User: The target is a toxin from Bacteroidota, possibly a single domain of it, and the binder is a nanobody.

Target sequence: MPKYDFLISIKAKEDLQRIWEYTFENWSENQADDYYLSIVNKIEQICDHPFSGIDCDFIRAGYRKAWIKSHVIFYRLASNHTIEIIRILHQKQDVNPDLFL

Starting nanobody: EVQLVESGGGLVQAGGSLRLSCAASGFDIRNNKTTWYRQAPGKEREWVAAIFLFFFTLYADSVKGRFTISRDNSKNTVYLQMNSLKPEDTAVYYCNVNSLDGNSPGQKYWGQGTQVTVSS

Backbone model:
């Protein structure tokens, strides 16, 4: 099957940047890089298997989520073999629809 | 085979500008994190700036507003534009790529470095 492409929303880019900066400040550059790479690798896994995430219709129809370490990647299938990464939120963060606007 | 070649260093007066280049071969620079480090004599190697896969850049506080990291995908090259240079910026500048190539976690590629000297 052809691999899906992905798009990263502005908010998801900001999420990823904050995750890297937090890890860098509290741990090390190597750990920040490793965590960043683990998230990128998980996004690539989602592109290989776009339906593998858990359905999040309670947030919005068509949204899915997948876990990586202490974070949850929220995404949806967009048109024509593309997924959109919507948010990357800490697993203990309260989730409400306003986070996905 | 992965190779990184830095260039663009030299001697410049304080307040001047230089642009460093890190030309990559053997992989696609778009798909990796690229970091500039510098090391002055007698000091530890210092993280300077990084450009990440697709979308964002980060800078050390000491260079914010003066240095700009960028990428030219058509030339497979990362640049460090250094403006308003100070004598404290004198160092050997190294380009580092953190590979996303999956079976070698933490595999990093280094260039040989390019000397930047800022005279007062």
């Amino acid at each position: 099957m052809p691999k899906y492409d992905f798009l990263i929303s502005i908010k998801a880019k900001e999420d990823l940047q904050r995750i890297w900066e937090y890890t860098f400040e509290n741990w090390s550059e190597n750990q920040a890089d490793d965590y960043y790479l683990s998230i990128v690798n998980k996004i690539e896994q989602i592109c290989d298997h776009p339906f593998s995430g858990i359905d999040c219709d309670f947030i919005r129809a068509g949204y899915r989520k997948a876990w990586i370490k202490s974070h949850v990647i929220f995404y949806r299938l967009a048109s024509n073999h593309t997924i959109e990464i919507i948010r990357i939120l800490h697993q203990k963060q309260d989730v409400n629809p306003d986070l996905f606007l | 085979e992965v190779q990184l070649v830095e260039s663009g260093g030299g001697l410049v007066q304080a307040g001047g500008s230089l642009r460093l280049s890190c030309a990559a071969s053997g992989f696609d620079i778009r798909n990796n994190k690229t970091t500039w480090y510098r090391q002055a004599p007698g000091k530890e190697r210092e993280w300077v700036a990084a450009i990440f896969l697709f979308f964002f850049t980060l800078y050390a506080d000491s260079v914010k507003g003066r240095f700009t990291i960028s990428r030219d995908n058509s030339k497979n090259t990362v640049y460090l534009q250094m403006n308003s240079l100070k004598p404290e910026d004198t160092a050997v500048y190294y380009c580092n790529v953190n590979s996303l190539d999956g079976n070698s976690p933490g595999q990093k590629y280094w260039g040989q470095g390019t000397q930047v000297t800022v005279s007062s």

How does this design sit on the target?

Model: The predictions do not place it in any reliable pose. All structures and binding outcomes here are computed from models, not measured. Residues are numbered sequentially along each chain, not by an antibody scheme.

User: Is L58->V, in the nanobody's CDR2, predicted to be favourable for binding?

Model: Yes, the prediction is favourable. V58 packs against the target's W20, giving that ring a compact hydrophobic partner. With no dependable starting pose to compare, the reason valine outdoes leucine is unclear. This design becomes the parent sequence, the best so far, on which the next substitution is made.

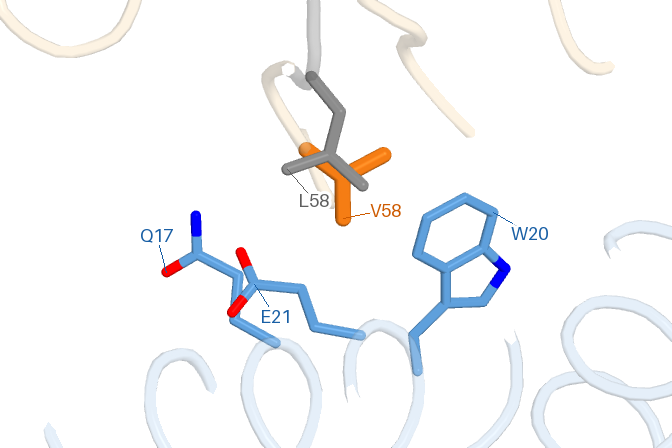
L58->V beside target Q17, W20 and E21, with the old side chain gray, the new one orange and target residues blue. In every panel, a dashed line is a polar contact in that particular model; the description keeps to bonds found in a majority of the models.

User: Does the D101->R variant, changed in CDR3, lose affinity?

Model: No, it gains a great deal of predicted affinity. D101 only grazes the target's L37. R101 packs against L37, hydrogen-bonds to N41 and forms a salt bridge with E44, while the binder's F52 gains contact with target D33. Arginine probably suits this helix because its long stem can lie on the leucine while its positive tip reaches an acid that aspartate would repel. R101 joins the parent sequence.

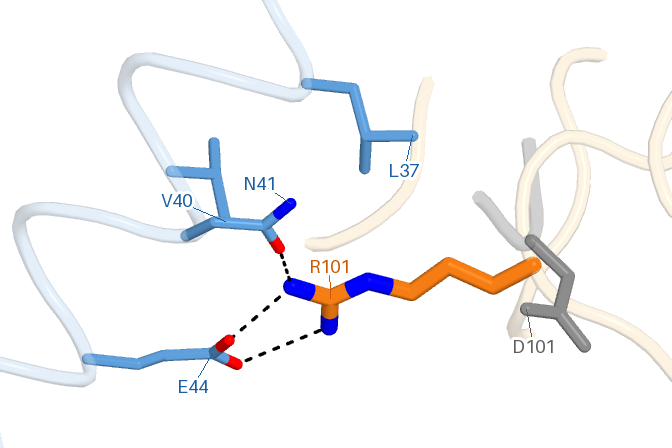
D101->R with target L37, V40, N41 and E44.

User: Tell me whether F52->L, in CDR2, gains or loses affinity.

Model: It loses affinity in the model. F52 rests against the target's W20, D33 and Y36, whereas leucine keeps only Y36. The binder also loses the hydrogen bond from its Y37 to target E29, and the packing of its L53 on Y36. Hydrophobicity alone seems insufficient where a broad ring spans the site, so F52 stays.

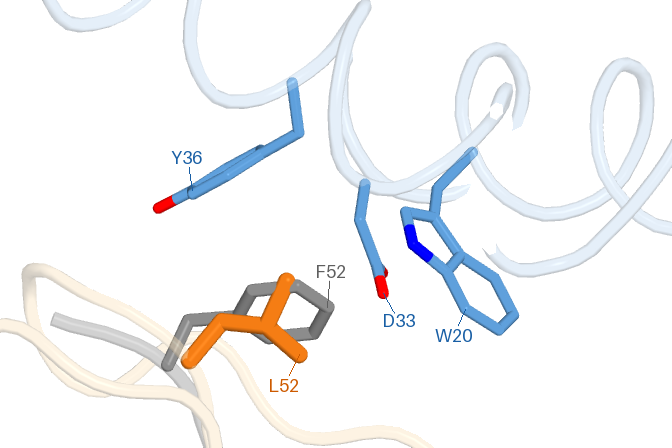
F52->L with target W20, D33 and Y36.

User: What's the effect of F56->V, also in CDR2?

Model: Negative, by prediction. F56 lies against target L16, Q17, W20 and Y36. Valine gives up W20 and picks up K13, and the binder's F54 gains target I8. However, the binder's F52 leaves D33, its L53 stops packing on Y36, and its R101 loses the bond to N41. A short, branched side chain may fill this site poorly and shift its neighbours. The parent sequence is unchanged.

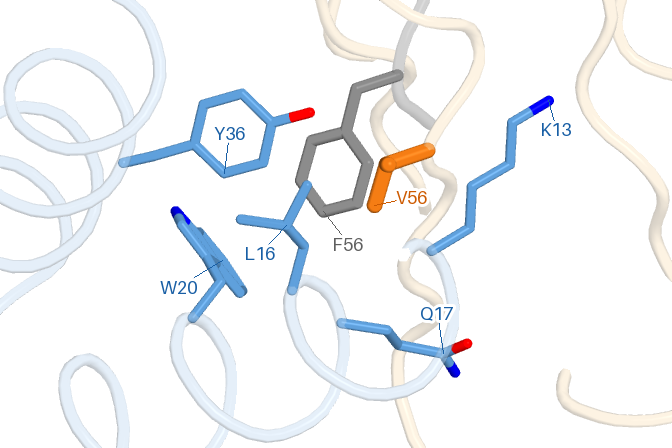
F56->V with target K13, L16, Q17, W20 and Y36.

User: Is binding preserved in the F56->W variant?

Model: No, predicted binding is reduced. Tryptophan touches the same target residues as phenylalanine, L16, Q17, W20 and Y36, so the contacts do not explain the drop. Its larger ring system may simply fit less comfortably. F56 is kept.

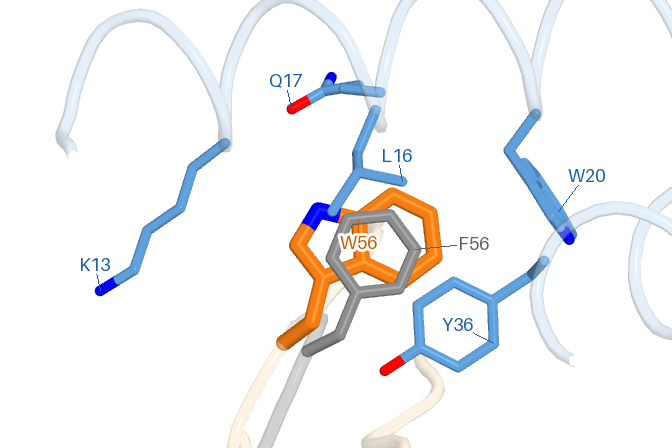
F56->W with target K13, L16, Q17, W20 and Y36.

User: Could you say whether R101->N is a favourable change?

Model: No, it is predicted to be unfavourable. Arginine's contacts with target L37, N41 and E44 all disappear, and asparagine finds no lasting partner. Like the original aspartate, it is short and has no positive charge, which suggests that this position needs reach, charge or both. R101 remains.

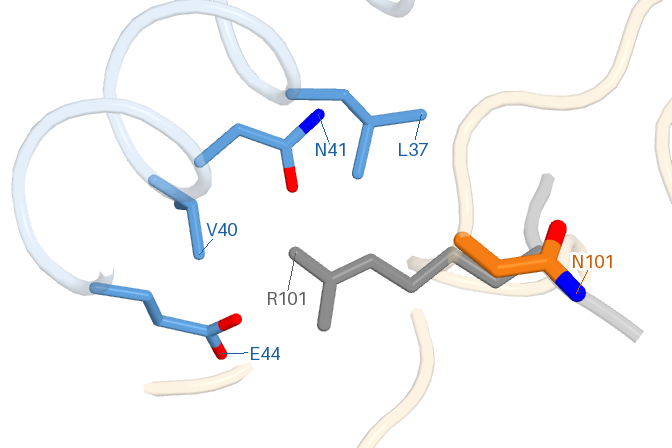
R101->N with target L37, V40, N41 and E44.

User: Does the F56->M variant lose affinity?

Model: No, modelled affinity is about the same. Methionine keeps phenylalanine's packing on target L16, Q17, W20 and Y36. Nearby, target D33 loses contact with the binder's F52 and gains it with L100. Given the valine and tryptophan results, a hydrophobic side chain of suitable size seems to matter more than aromaticity. With no clear gain, the parent sequence keeps F56.

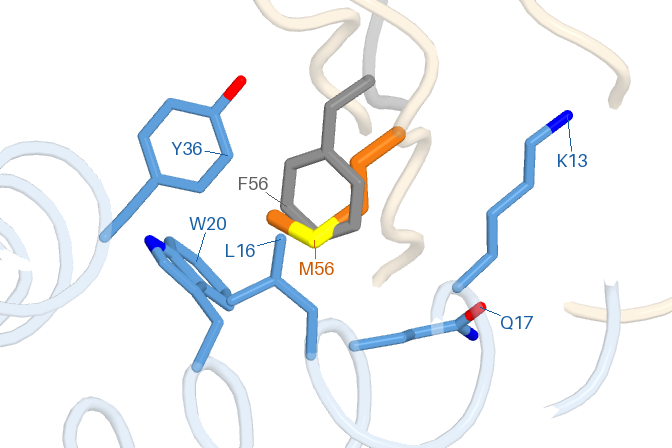
F56->M with target K13, L16, Q17, W20 and Y36.

User: Does F52->Q gain or lose affinity?

Model: It loses heavily in the prediction. Glutamine hydrogen-bonds to target D33 and still packs on Y36, but loses phenylalanine's contact with W20. The salt bridge from the binder's framework K64 to target E21 also goes. A new polar bond apparently cannot make up for the missing ring, and the substitution is dropped.

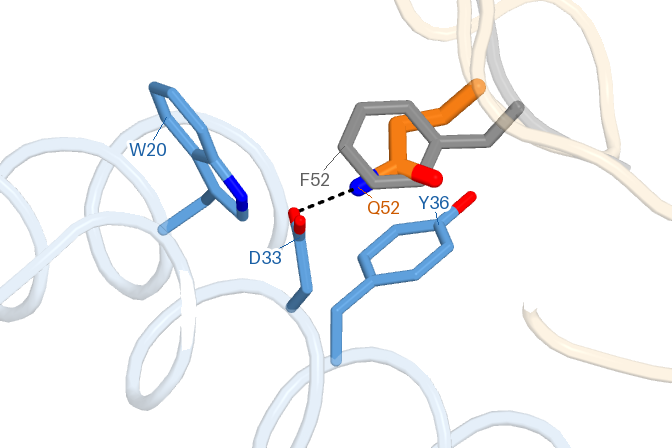
F52->Q with target W20, D33 and Y36.

User: What does N98->K in CDR3 do to binding?

Model: Positive, as computed. N98 only brushes the target's N30 and D33, while K98 hydrogen-bonds to N30 and forms a salt bridge with D33. Lysine's length and charge likely turn a loose approach into a firm pairing with this polar, acidic patch. The parent sequence now carries K98 along with V58 and R101.

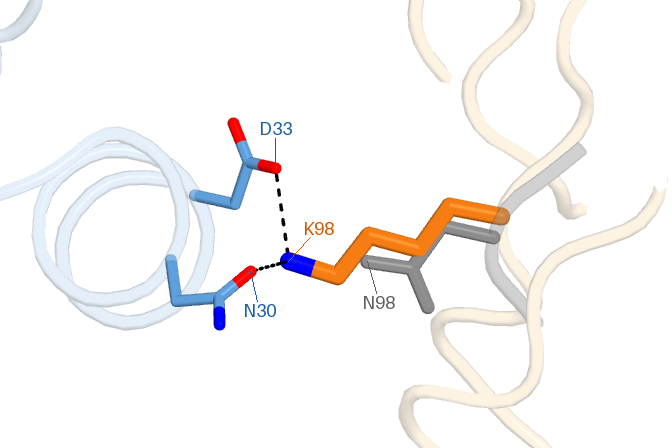
N98->K with target N30 and D33.

User: Is binding preserved with L53->P, in CDR2?

Model: No, it is expected to weaken. L53 holds the target's Y36 through both a backbone hydrogen bond and side-chain packing. Proline retains a backbone bond but loses the packing, which suggests that leucine's side chain contributes in its own right. L53 stays.

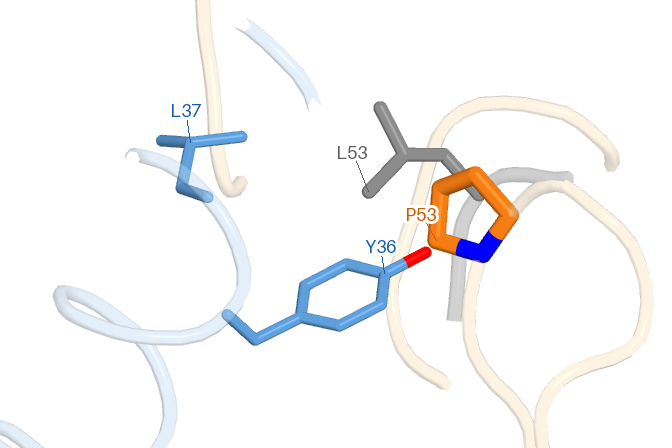
L53->P with target Y36 and L37.

User: Is F56->V favourable on the parent sequence that includes K98?

Model: No, it is again unfavourable in the model. Valine trades target W20 for K13, and the binder's F54 gains I8, while its F52 loses D33 and its L53 loses packing on Y36. This time R101 does not lose its bond to target N41, so that loss is unlikely to be the whole explanation for the earlier drop. F56 is retained.

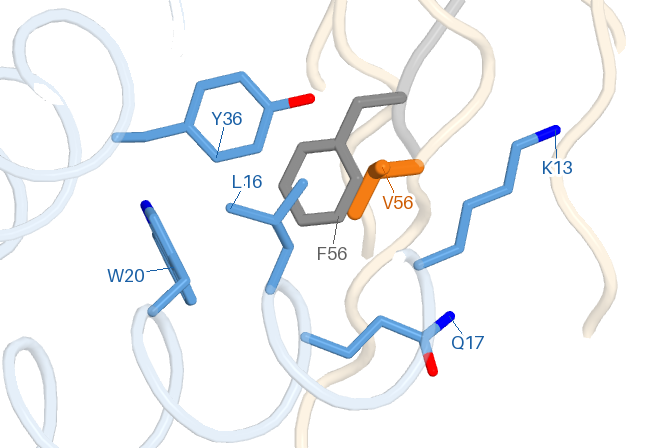
F56->V in the K98 background, with target K13, L16, Q17, W20 and Y36.

User: Does the L53->G variant lose affinity?

Model: Yes, the predicted loss is large. Glycine hardly reaches target Y36, keeping neither leucine's packing nor its backbone hydrogen bond. The binder's L100 gains contact with Y36, but its F52 loses D33. Removing the side chain and making the loop more flexible may explain why glycine fares worse than proline, which keeps the bond. The parent sequence stands.

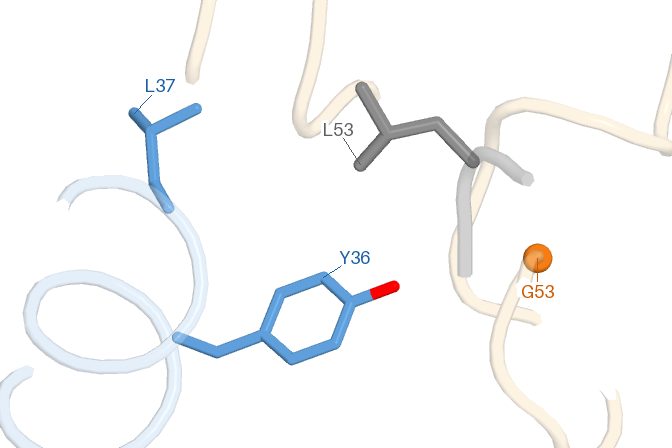
L53->G with target Y36 and L37.

User: Tell me whether K108->Q, in CDR3, gains or loses affinity.

Model: Neither; computed affinity is essentially unchanged. K108 has only a glancing contact with target N30, and glutamine makes no persistent contact. The position seems to lie at the fringe of the interface, where a positive charge adds little. The parent sequence keeps K108.

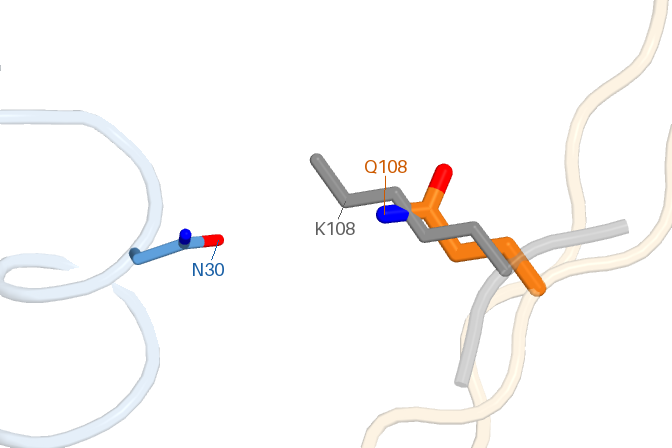
K108->Q with target N30.

User: What's the effect of K33->Q, in the nanobody's CDR1?

Model: Strongly negative, by prediction. The binder's K33 forms salt bridges with the target's E29 and D33, and also packs against D33. Glutamine keeps only a hydrogen bond to D33, and the binder's L53 stops packing on Y36. The same exchange is harmless at position 108, so the charge probably matters here because it directly meets acidic partners. K33 stays.

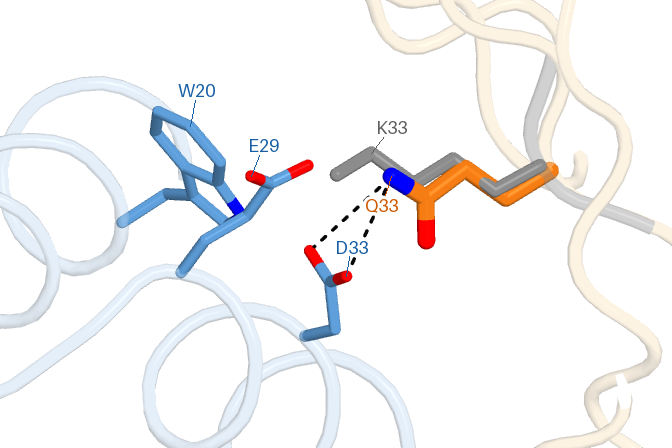
Binder K33->Q with target W20, E29 and D33.

User: Is binding preserved in the F52->Y variant?

Model: Yes, essentially preserved in the model. Tyrosine keeps the ring's packing on target W20, D33 and Y36 and adds hydrogen bonds to W20 and D33. The binder's F55 also gains contact with target I8, K13 and L16. These additions bring no clear benefit, perhaps because burying a hydroxyl costs about as much as its bonds return. F52 is kept.

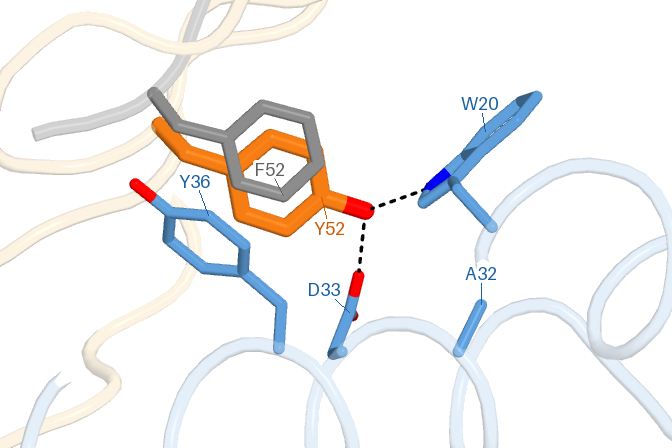
F52->Y with target W20, A32, D33 and Y36.

User: Is F52->H a favourable change?

Model: No, it is predicted to be very unfavourable. Histidine still packs on target W20 and Y36, but replaces packing on D33 with a hydrogen bond, and the binder's K64 loses its salt bridge to E21. Alongside leucine, glutamine and tyrosine, this suggests that the site prefers a six-membered aromatic ring to a smaller, polar ring or no ring. The substitution is not carried forward.

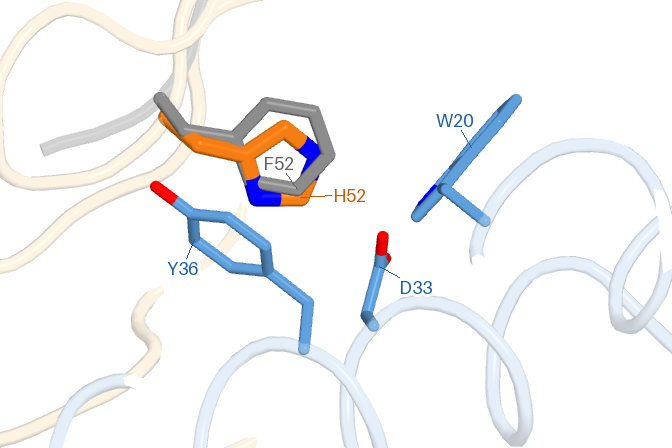
F52->H with target W20, D33 and Y36.

User: Which design is best overall, and what does this target want from a binder?

Model: The best carries L58->V, N98->K and D101->R. It is predicted to bind far better than the start, with a confidently modelled interface.

Final sequence: EVQLVESGGGLVQAGGSLRLSCAASGFDIRNNKTTWYRQAPGKEREWVAAIFLFFFTVYADSVKGRFTISRDNSKNTVYLQMNSLKPEDTAVYYCNVKSLRGNSPGQKYWGQGTQVTVSS

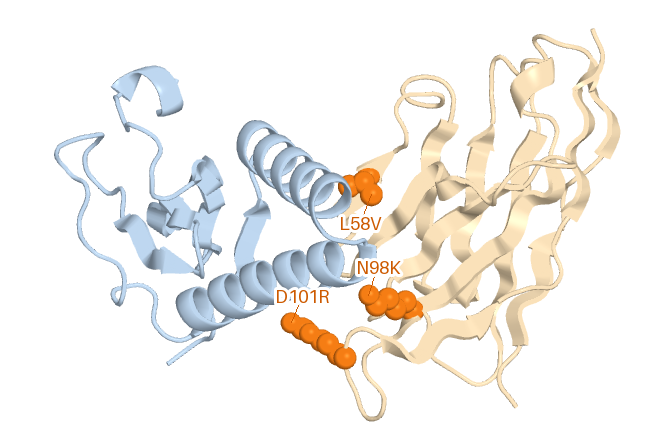
The whole final complex, with the target pale blue, the binder pale orange and side chains that differ from the start as orange spheres.

The predictions favor a hydrophobic core around the target's W20 and Y36, supplied mostly by CDR2. They prefer phenylalanine or tyrosine at binder position 52, leucine at 53, phenylalanine or methionine at 56, and valine over leucine at 58. The binder's W47 also packs on W20, and its F54 on target F6 and V40, though neither is tested by substitution.

Around that core, they favor long, positive side chains facing the target's acids: binder K33 for E29 and D33, K98 for D33 and neighbouring N30, and R101 for E44, with support from L37 and N41. The untested framework residues K64 and Y37 pair with target E21 and E29, respectively, while binder position 108 appears to matter little.

The predictions argue against leucine, glutamine or histidine at binder position 52, proline or glycine at 53, and valine or tryptophan at 56. They also disfavor neutral amides in place of the positive side chains at 33, 98 and 101, and aspartate at 101.